# Mutating a minibinder against an archaeal CopG domain protein

The target is a ribbon-helix-helix protein CopG domain-containing protein from Archaea.

Target sequence: MPVKTMSARFDDELYEEILEYAKEKGIPKTRALRELTKEGVRKWRLTKALTLYREGKVTLWKASRIAGFPLSKMVEIAASEKIPIHYGREDLERDFKSAFGEAV

Starting binder sequence: MSEEEIKELRKIFKKKIKEGMKTKNPKELLDKAWDIIMATALSEEQMLEIIIIFLEVVQEVVKEEKKQ

Predicted starting complex, target first:
């Protein structure tokens, strides 16, 4: 499996927080870093997807694909963020084309 | 929705999608799919659930036809 190595410097406060997470979870610090980084990437993707949805550039289904969450979760998140949800016939057409393209 | 209802919807959508791909008329397919979604859904939440099922079947059918 291809594996990439990346180096970064951490201030003492952030480093200690990573160690605290590792201790609480009972995992090595390198796994803790990977888990926390994955969570950060998911949050970044969610923010990006919701911005695109709010701007009308993607449907909520497409936003869920971008964010990597189930559509049901995206509905919950949009409601909690007070983002209006609309889904009509033209959204179905846009999602159909996307689903067709992703399968190929 | 019950598992049996979901199974029935998947069968209906799969048949319609395969037919729609042969006719080169995606507008008719989408209109029929929309009618089924609106007739079946009891709530806005359920409507979105049925849409997910439809889109999943689209991906499945397209993958099956590429393998054959």
């Amino acid at each position: 499996m291809p594996v990439k190595t990346m180096s970064a410097r951490f201030d003492d406060e952030l480093y200690e927080e990573i160690l605290e997470y590792a201790k609480e979870k009972g995992i090595p610090k390198t796994r803790a870093l990977r888990e926390l980084t994955k969570e950060g990437v998911r949050k970044w993707r969610l923010t990006k997807a919701l911005t695109l949805y709010r701007e009308g550039k993607v449907t909520l289904w497409k936003a869920s694909r971008i964010a990597g969450f189930p559509l049901s979760k995206m509905v919950e998140i949009a409601a909690s963020e007070k983002i209006p949800i609309h889904y009509g016939r033209e959204d179905l057409e846009r999602d159909f084309k996307s689903a067709f393209g992703e399968a190929v | 929705m019950s598992e049996e209802e979901i199974k029935e919807l998947r069968k209906i959508f799969k048949k319609k999608i395969k037919e729609g791909m042969k006719t080169k008329n995606p507008k008719e397919l989408l209109d029929k799919a929309w009618d089924i979604i609106m007739a079946t859904a009891l709530s806005e939440e359920q409507m979105l659930e049925i849409i997910i099922i439809f889109l999943e079947v689209v991906q499945e059918v397209v993958k099956e036809e590429k393998k054959q």

Every structure described here, and every gain, loss or lack of change, is computed rather than measured.

## Variant 1: L48F and Q59I

Both mutations lie in helix 3 of the binder, where L48 rests against target Y87 and Q59 against target A99. The variant ranks better than the starting design and becomes the reference, on which further mutations are made.

F48 keeps the contact with target Y87 and also reaches L71, V75 and I85, while I59 stays on target A99. Elsewhere, binder K63 meets target A103, and binder M21 leaves target F100. The aromatic ring probably fills a broad hydrophobic patch more fully than leucine, although I59 may share the credit.

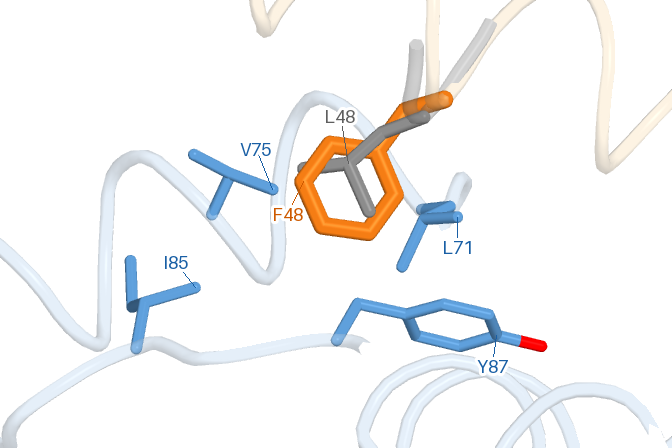
L48F beside target L71, V75, I85 and Y87, with the old side chain in gray, the new one in orange and target residues in blue. Throughout, dashed lines are the polar contacts of just the one model drawn; only those that persist from model to model count as bonds in the text.

## Variant 2: P26Y, L42K and K63R

In the binder, P26 of helix 2 only grazes target F96, loop residue L42 has no lasting partner, and K63 of helix 3 lies against target A103. The predicted effect is positive, and all three mutations enter the reference.

Y26 lies against target F96 and F100, K42 stays free of the target, and R63 retains the lysine's contact. Binder V58 also picks up target A99. Pairing tyrosine with phenylalanines is a plausible source of the gain, though it is not tested alone.

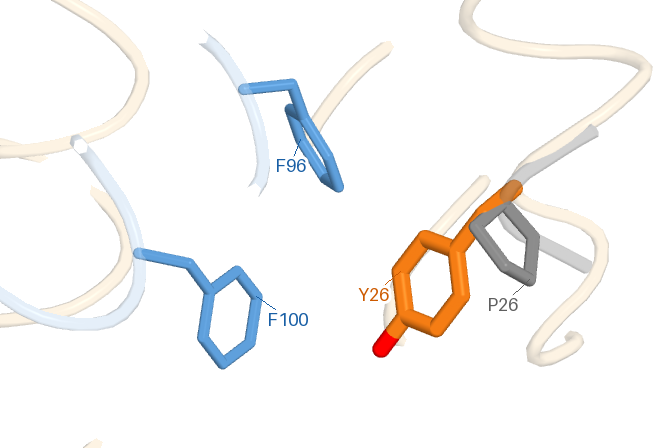
P26Y with target F96 and F100.

## Variant 3: F48K and L55M

In the reference, F48 sits among target L60, L71, V75, I85 and Y87, while L55, further along helix 3, touches target W61 and D95. This variant ranks far worse and is discarded.

No reliable bound arrangement emerges, so the new contacts are unknown. Burying a lysine's charge among hydrophobic residues is likely to be costly, and flexible methionine may also fit less well than branched leucine.

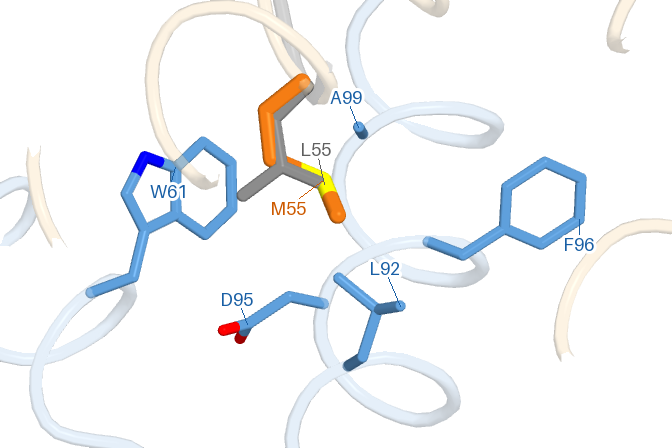
L55M, overlaid on the earlier design's pose, with target W61, L92, D95, F96 and A99.

## Variant 4: F48I, V62L and R63E

Along helix 3, F48 occupies its hydrophobic patch, V62 touches target F100 and A103, and R63 also meets A103. The combination underperforms in silico, so the reference stands.

Of the target patch, I48 retains only V75. L62 keeps only target F100, and E63 disengages. Binder M21 gains target F96, but binder V58 loses target A99, and a backbone hydrogen bond between binder K27 and target R89 disappears. Isoleucine seems too short to span the patch, though the other losses may matter too.

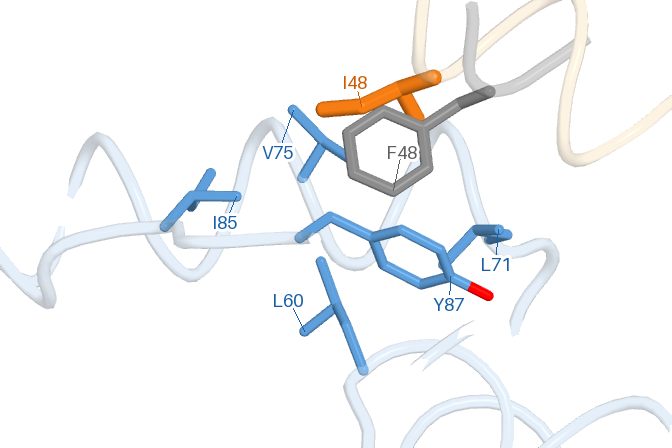
F48I with target L60, L71, V75, I85 and Y87.

## Variant 5: I37V and K66R

I37 in helix 2 touches target L92, and K66 near the end of helix 3 touches target V104. The variant ranks about level with the reference and is not kept.

The shorter V37 loses its contact. R66 stays on target V104 and adds a hydrogen bond to the backbone of target A103. These changes may offset each other, or both may be minor.

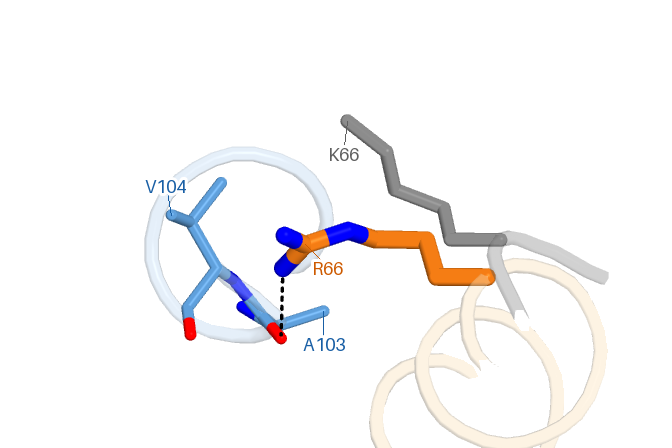
K66R with target A103 and V104.

## Variant 6: K27E, D31W and W34L

All three helix 2 residues engage target R89: K27 through a backbone hydrogen bond, D31 through a salt bridge, and W34 through packing that extends to target Y87, G88 and L92. Together the mutations are expected to hurt, and none is retained.

E27 only brushes target R89, and W31 lies against it without a complementary charge. L34 holds target R89 and L92 but loses Y87 and G88. Both the missing salt bridge and the smaller surface at position 34 could explain the decline.

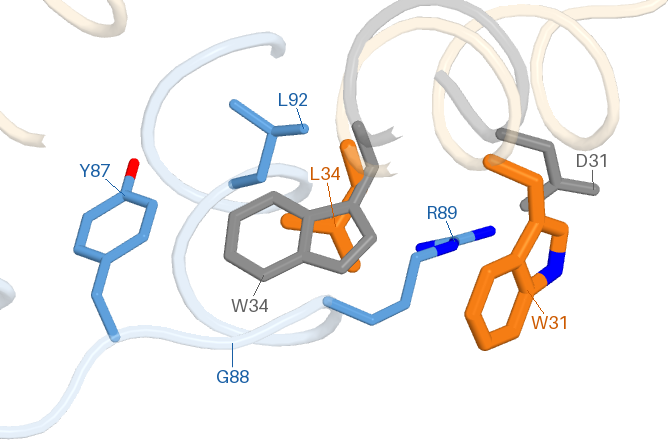
W34L and D31W with target Y87, G88, R89 and L92.

## Variant 7: L55E and K66F

In helix 3, L55 contacts target W61 and D95, and K66 contacts target V104. The predicted effect is strongly negative, leaving the reference unchanged.

The modelled complex is too uncertain to interpret. A reasonable suspect is E55, which would put a negative charge near target D95 and remove hydrophobic packing against target W61. A contribution from F66 cannot be excluded.

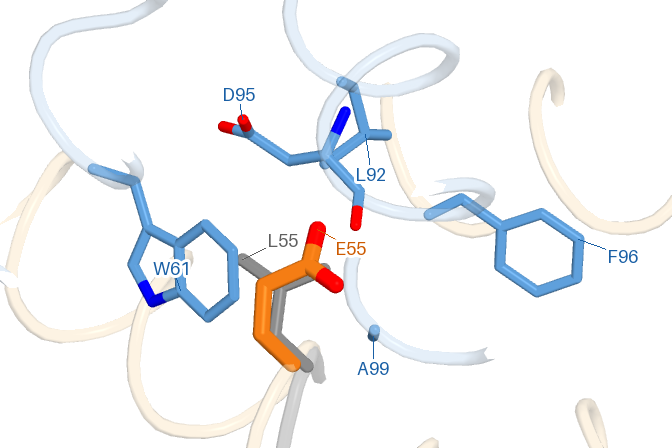
L55E with target W61, L92, D95, F96 and A99.

## Variant 8: Y26K and L30I

In helix 2, Y26 covers target F96 and F100, while L30 touches target R89, L92, E93 and F96. The ranking hardly moves, and the reference keeps both residues.

K26 still reaches target F96, and I30 gives up only target R89. The hydrocarbon part of lysine may partly substitute for the ring, which suggests that position 26 need not be aromatic.

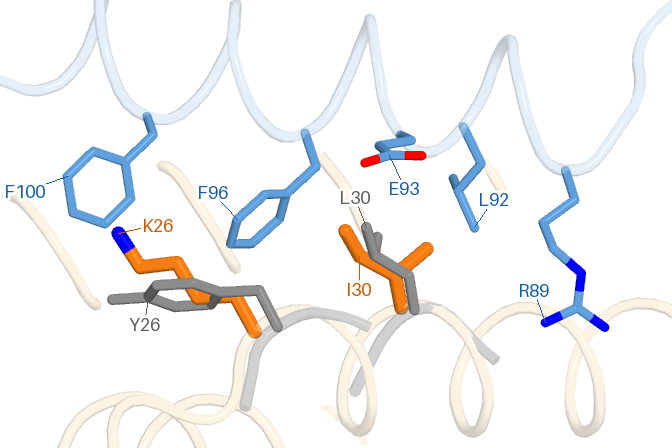
L30I and Y26K with target R89, L92, E93, F96 and F100.

## Variant 9: L30M, W34L and I37W

These helix 2 residues converge on target L92. L30 also touches target R89, E93 and F96, and W34 lies along target Y87, G88 and R89. The variant underperforms by a wide margin in silico and is set aside.

The binder cannot be placed with confidence. W34L again accompanies a decline, consistent with a need for the broad tryptophan ring. However, the bulky W37 could crowd the interface, and M30 could alter its packing.

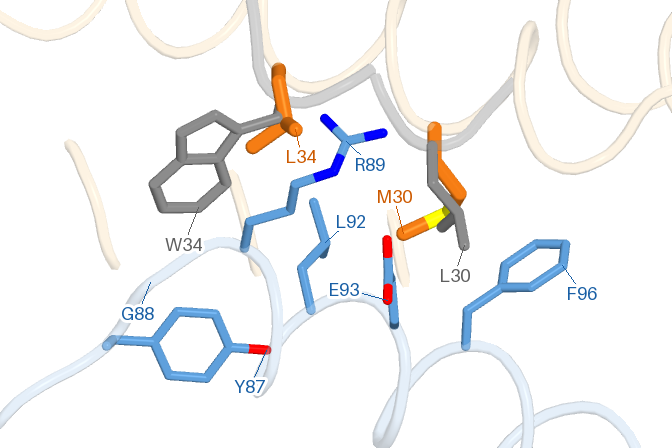
L30M and W34L with target Y87, G88, R89, L92, E93 and F96.

## Variant 10: L30V and I52E

L30 in helix 2 meets target R89, L92, E93 and F96, and I52 in helix 3 rests on target L71. This pair outperforms the reference in silico, and both mutations are carried forward.

V30 retains target L92, E93 and F96. E52 lies against target P70 and L71 and forms a hydrogen bond to the L71 backbone. Binder D35 gains a salt bridge to target R89 as binder K27 loses its backbone hydrogen bond there, and binder I51 gains target L71. Glutamate may help by satisfying an exposed backbone group, while the smaller valine may let target R89 settle differently. Their contributions cannot be separated.

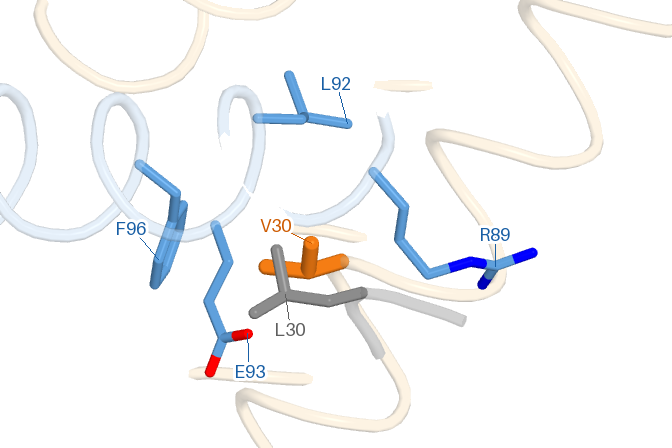
L30V with target R89, L92, E93 and F96.

## Variant 11: K32E and A39S

Neither K32 nor A39, both in helix 2, has a persistent contact with the target. The predicted effect is neutral, and the mutations are dropped.

The new side chains also stay out of the interface. The salt bridge from binder D35 to target R89 disappears, suggesting that it is dispensable.

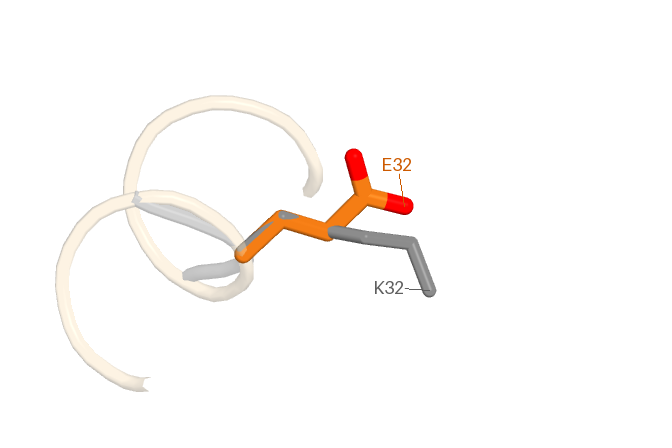
K32E, with no target residue near enough to be drawn.

## Variant 12: D31R, W34Y and L55Y

In helix 2, D31 pairs with target R89, and W34 spans target Y87, G88, R89 and L92. In helix 3, L55 touches target W61 and D95. The result ranks far below the reference, which stays in place.

R31 brings a positive charge close to target R89, and Y34 loses target Y87. Binder D35 loses its salt bridge, and binder V58 loses target A99. Yet Y55 touches target W61, L92, D95, F96 and A99, with hydrogen bonds to the backbones of L92 and F96. Binder I59 also gains target A103, and binder R63 bonds to the backbone of target E102. Added contacts do not guarantee improvement: charge repulsion may outweigh them, or the larger Y55 may disturb the fit.

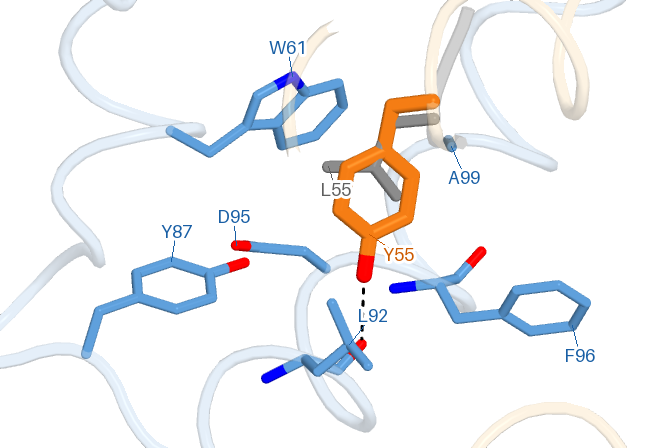
L55Y with target W61, Y87, L92, D95, F96 and A99.

## Variant 13: M38R, E45L and I51V

M38 in helix 2 and E45 in helix 3 have no stable target partners, whereas I51 in helix 3 touches target L71 and Y87. The variant performs much like the reference in silico and does not replace it.

R38 remains unengaged, L45 reaches target S72 and V75, and V51 preserves the isoleucine's contacts. Binder M47 gains target Y87. Meanwhile, target R89 loses its bridge to binder D35 and lies near the like charge of binder K27. Extra packing may be balancing less favorable electrostatics.

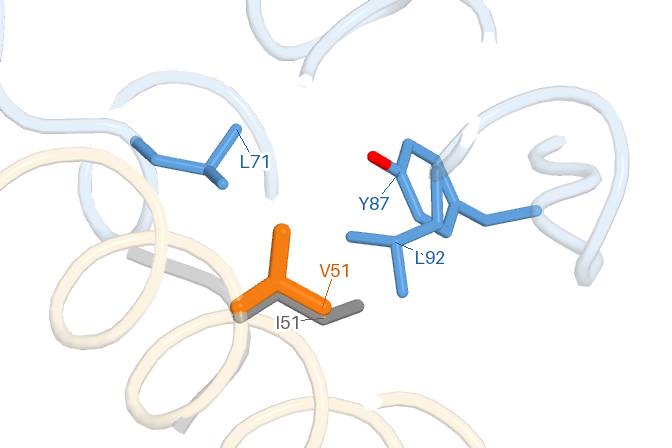
I51V with target L71, Y87 and L92.

## Variant 14: E44T and E56Q

E44 and E56 are helix 3 residues that make no sustained contact with the target. Replacing them is expected to make little difference, and the reference is retained.

Neither T44 nor Q56 finds a partner, which probably explains why removing these charges matters so little.

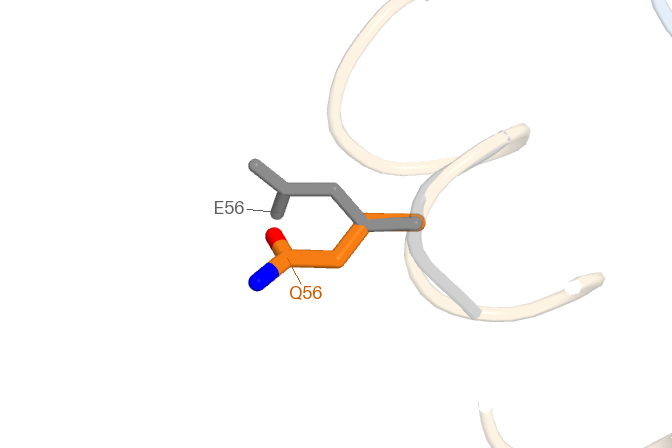
E56Q, with no target residue close enough to show.

## Variant 15: D35Y, L55R and V58S

D35 in helix 2 forms a salt bridge with target R89. In helix 3, L55 meets target W61 and D95, and V58 meets target F96 and A99. These mutations are expected to hurt severely and are not adopted.

No dependable model of the complex results. Although arginine could in principle pair with target D95, R55 and S58 both make a largely hydrophobic face more polar, which is a likely cost. Y35 also removes a charge that complements the target.

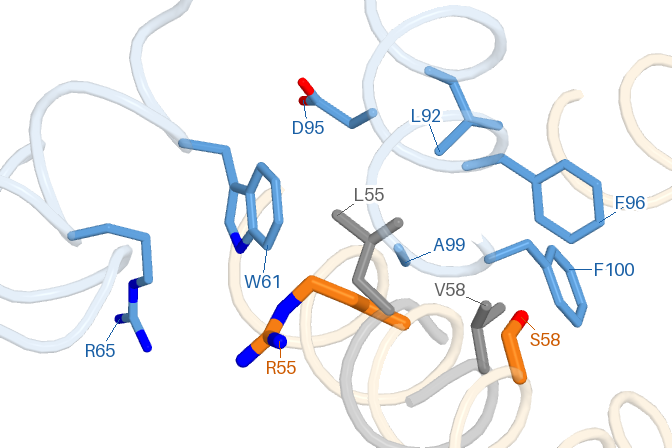
L55R and V58S with target W61, R65, L92, D95, F96, A99 and F100.

## Variant 16: K32E and M47F

K32 in helix 2 lies outside the interface, and M47 in helix 3 only skims target Y87. The ranking is essentially unchanged, so neither mutation is kept.

E32 again has no partner, while F47 makes fuller contact with target Y87. The contacts do not explain why this brings no gain.

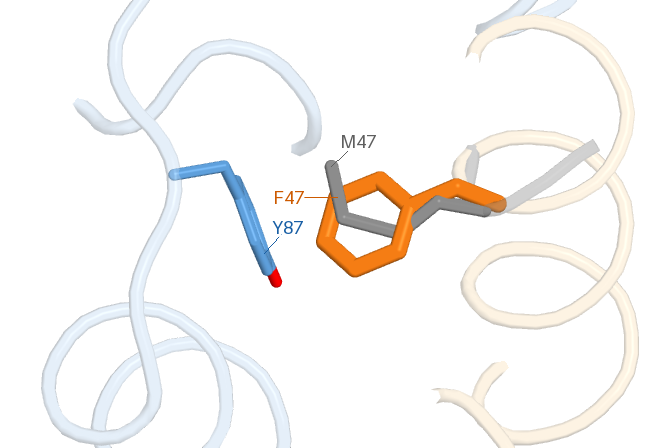
M47F with target Y87.

## The resulting design

Variant 10 is the best design overall and ranks far better than the start. It carries P26Y, L30V, L42K, L48F, I52E, Q59I and K63R, and its interface is predicted with confidence.

Final binder sequence: MSEEEIKELRKIFKKKIKEGMKTKNYKELVDKAWDIIMATAKSEEQMFEIIEIFLEVVIEVVREEKKQ

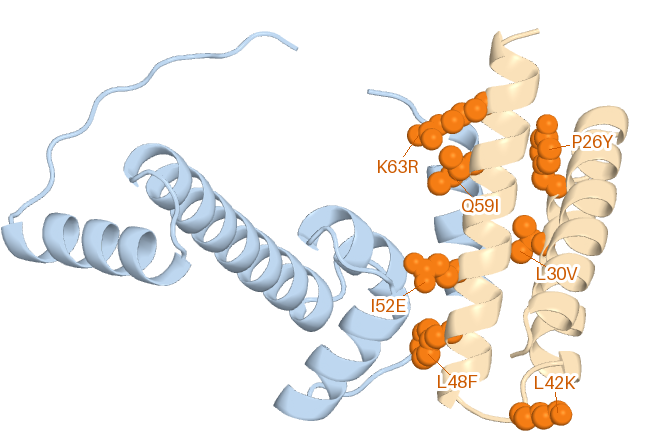
The whole final complex, with the target in pale blue, the binder in pale orange and side chains that differ from the start as orange spheres.

## What this target wants from a binder

The predictions favor a hydrophobic face on binder helices 2 and 3, supported by a few matched polar groups. Because mutations always come in combination, the preferences at individual positions are inferences.

On helix 3, the favored residues are an aromatic F48, spanning target L60, L71, V75, I85 and Y87, and a leucine at 55, against target W61 and D95. Every variant that replaces this leucine, whether with methionine, glutamate, tyrosine or arginine, ranks far worse, so shape may matter as well as hydrophobicity. Binder I51, F54, V58, I59 and V62 extend the nonpolar face across target L71, Y87, L92, F96, A99 and F100. Position 52 suits a glutamate that can bond to the backbone of target L71.

On helix 2, the predictions favor a broad W34 along target Y87, G88, R89 and L92, and an acidic D31 opposite target R89. A compact, branched side chain suits position 30, while binder Y26, L29 and I37 add packing around target L92, F96 and F100.

Binder positions 26, 37, 47, 51 and 66 appear to tolerate some change, and variants that alter only residues outside the interface make little difference. The changes to avoid are shrinking or charging position 48, shrinking W34, replacing L55, and removing or reversing the negative charge at position 31.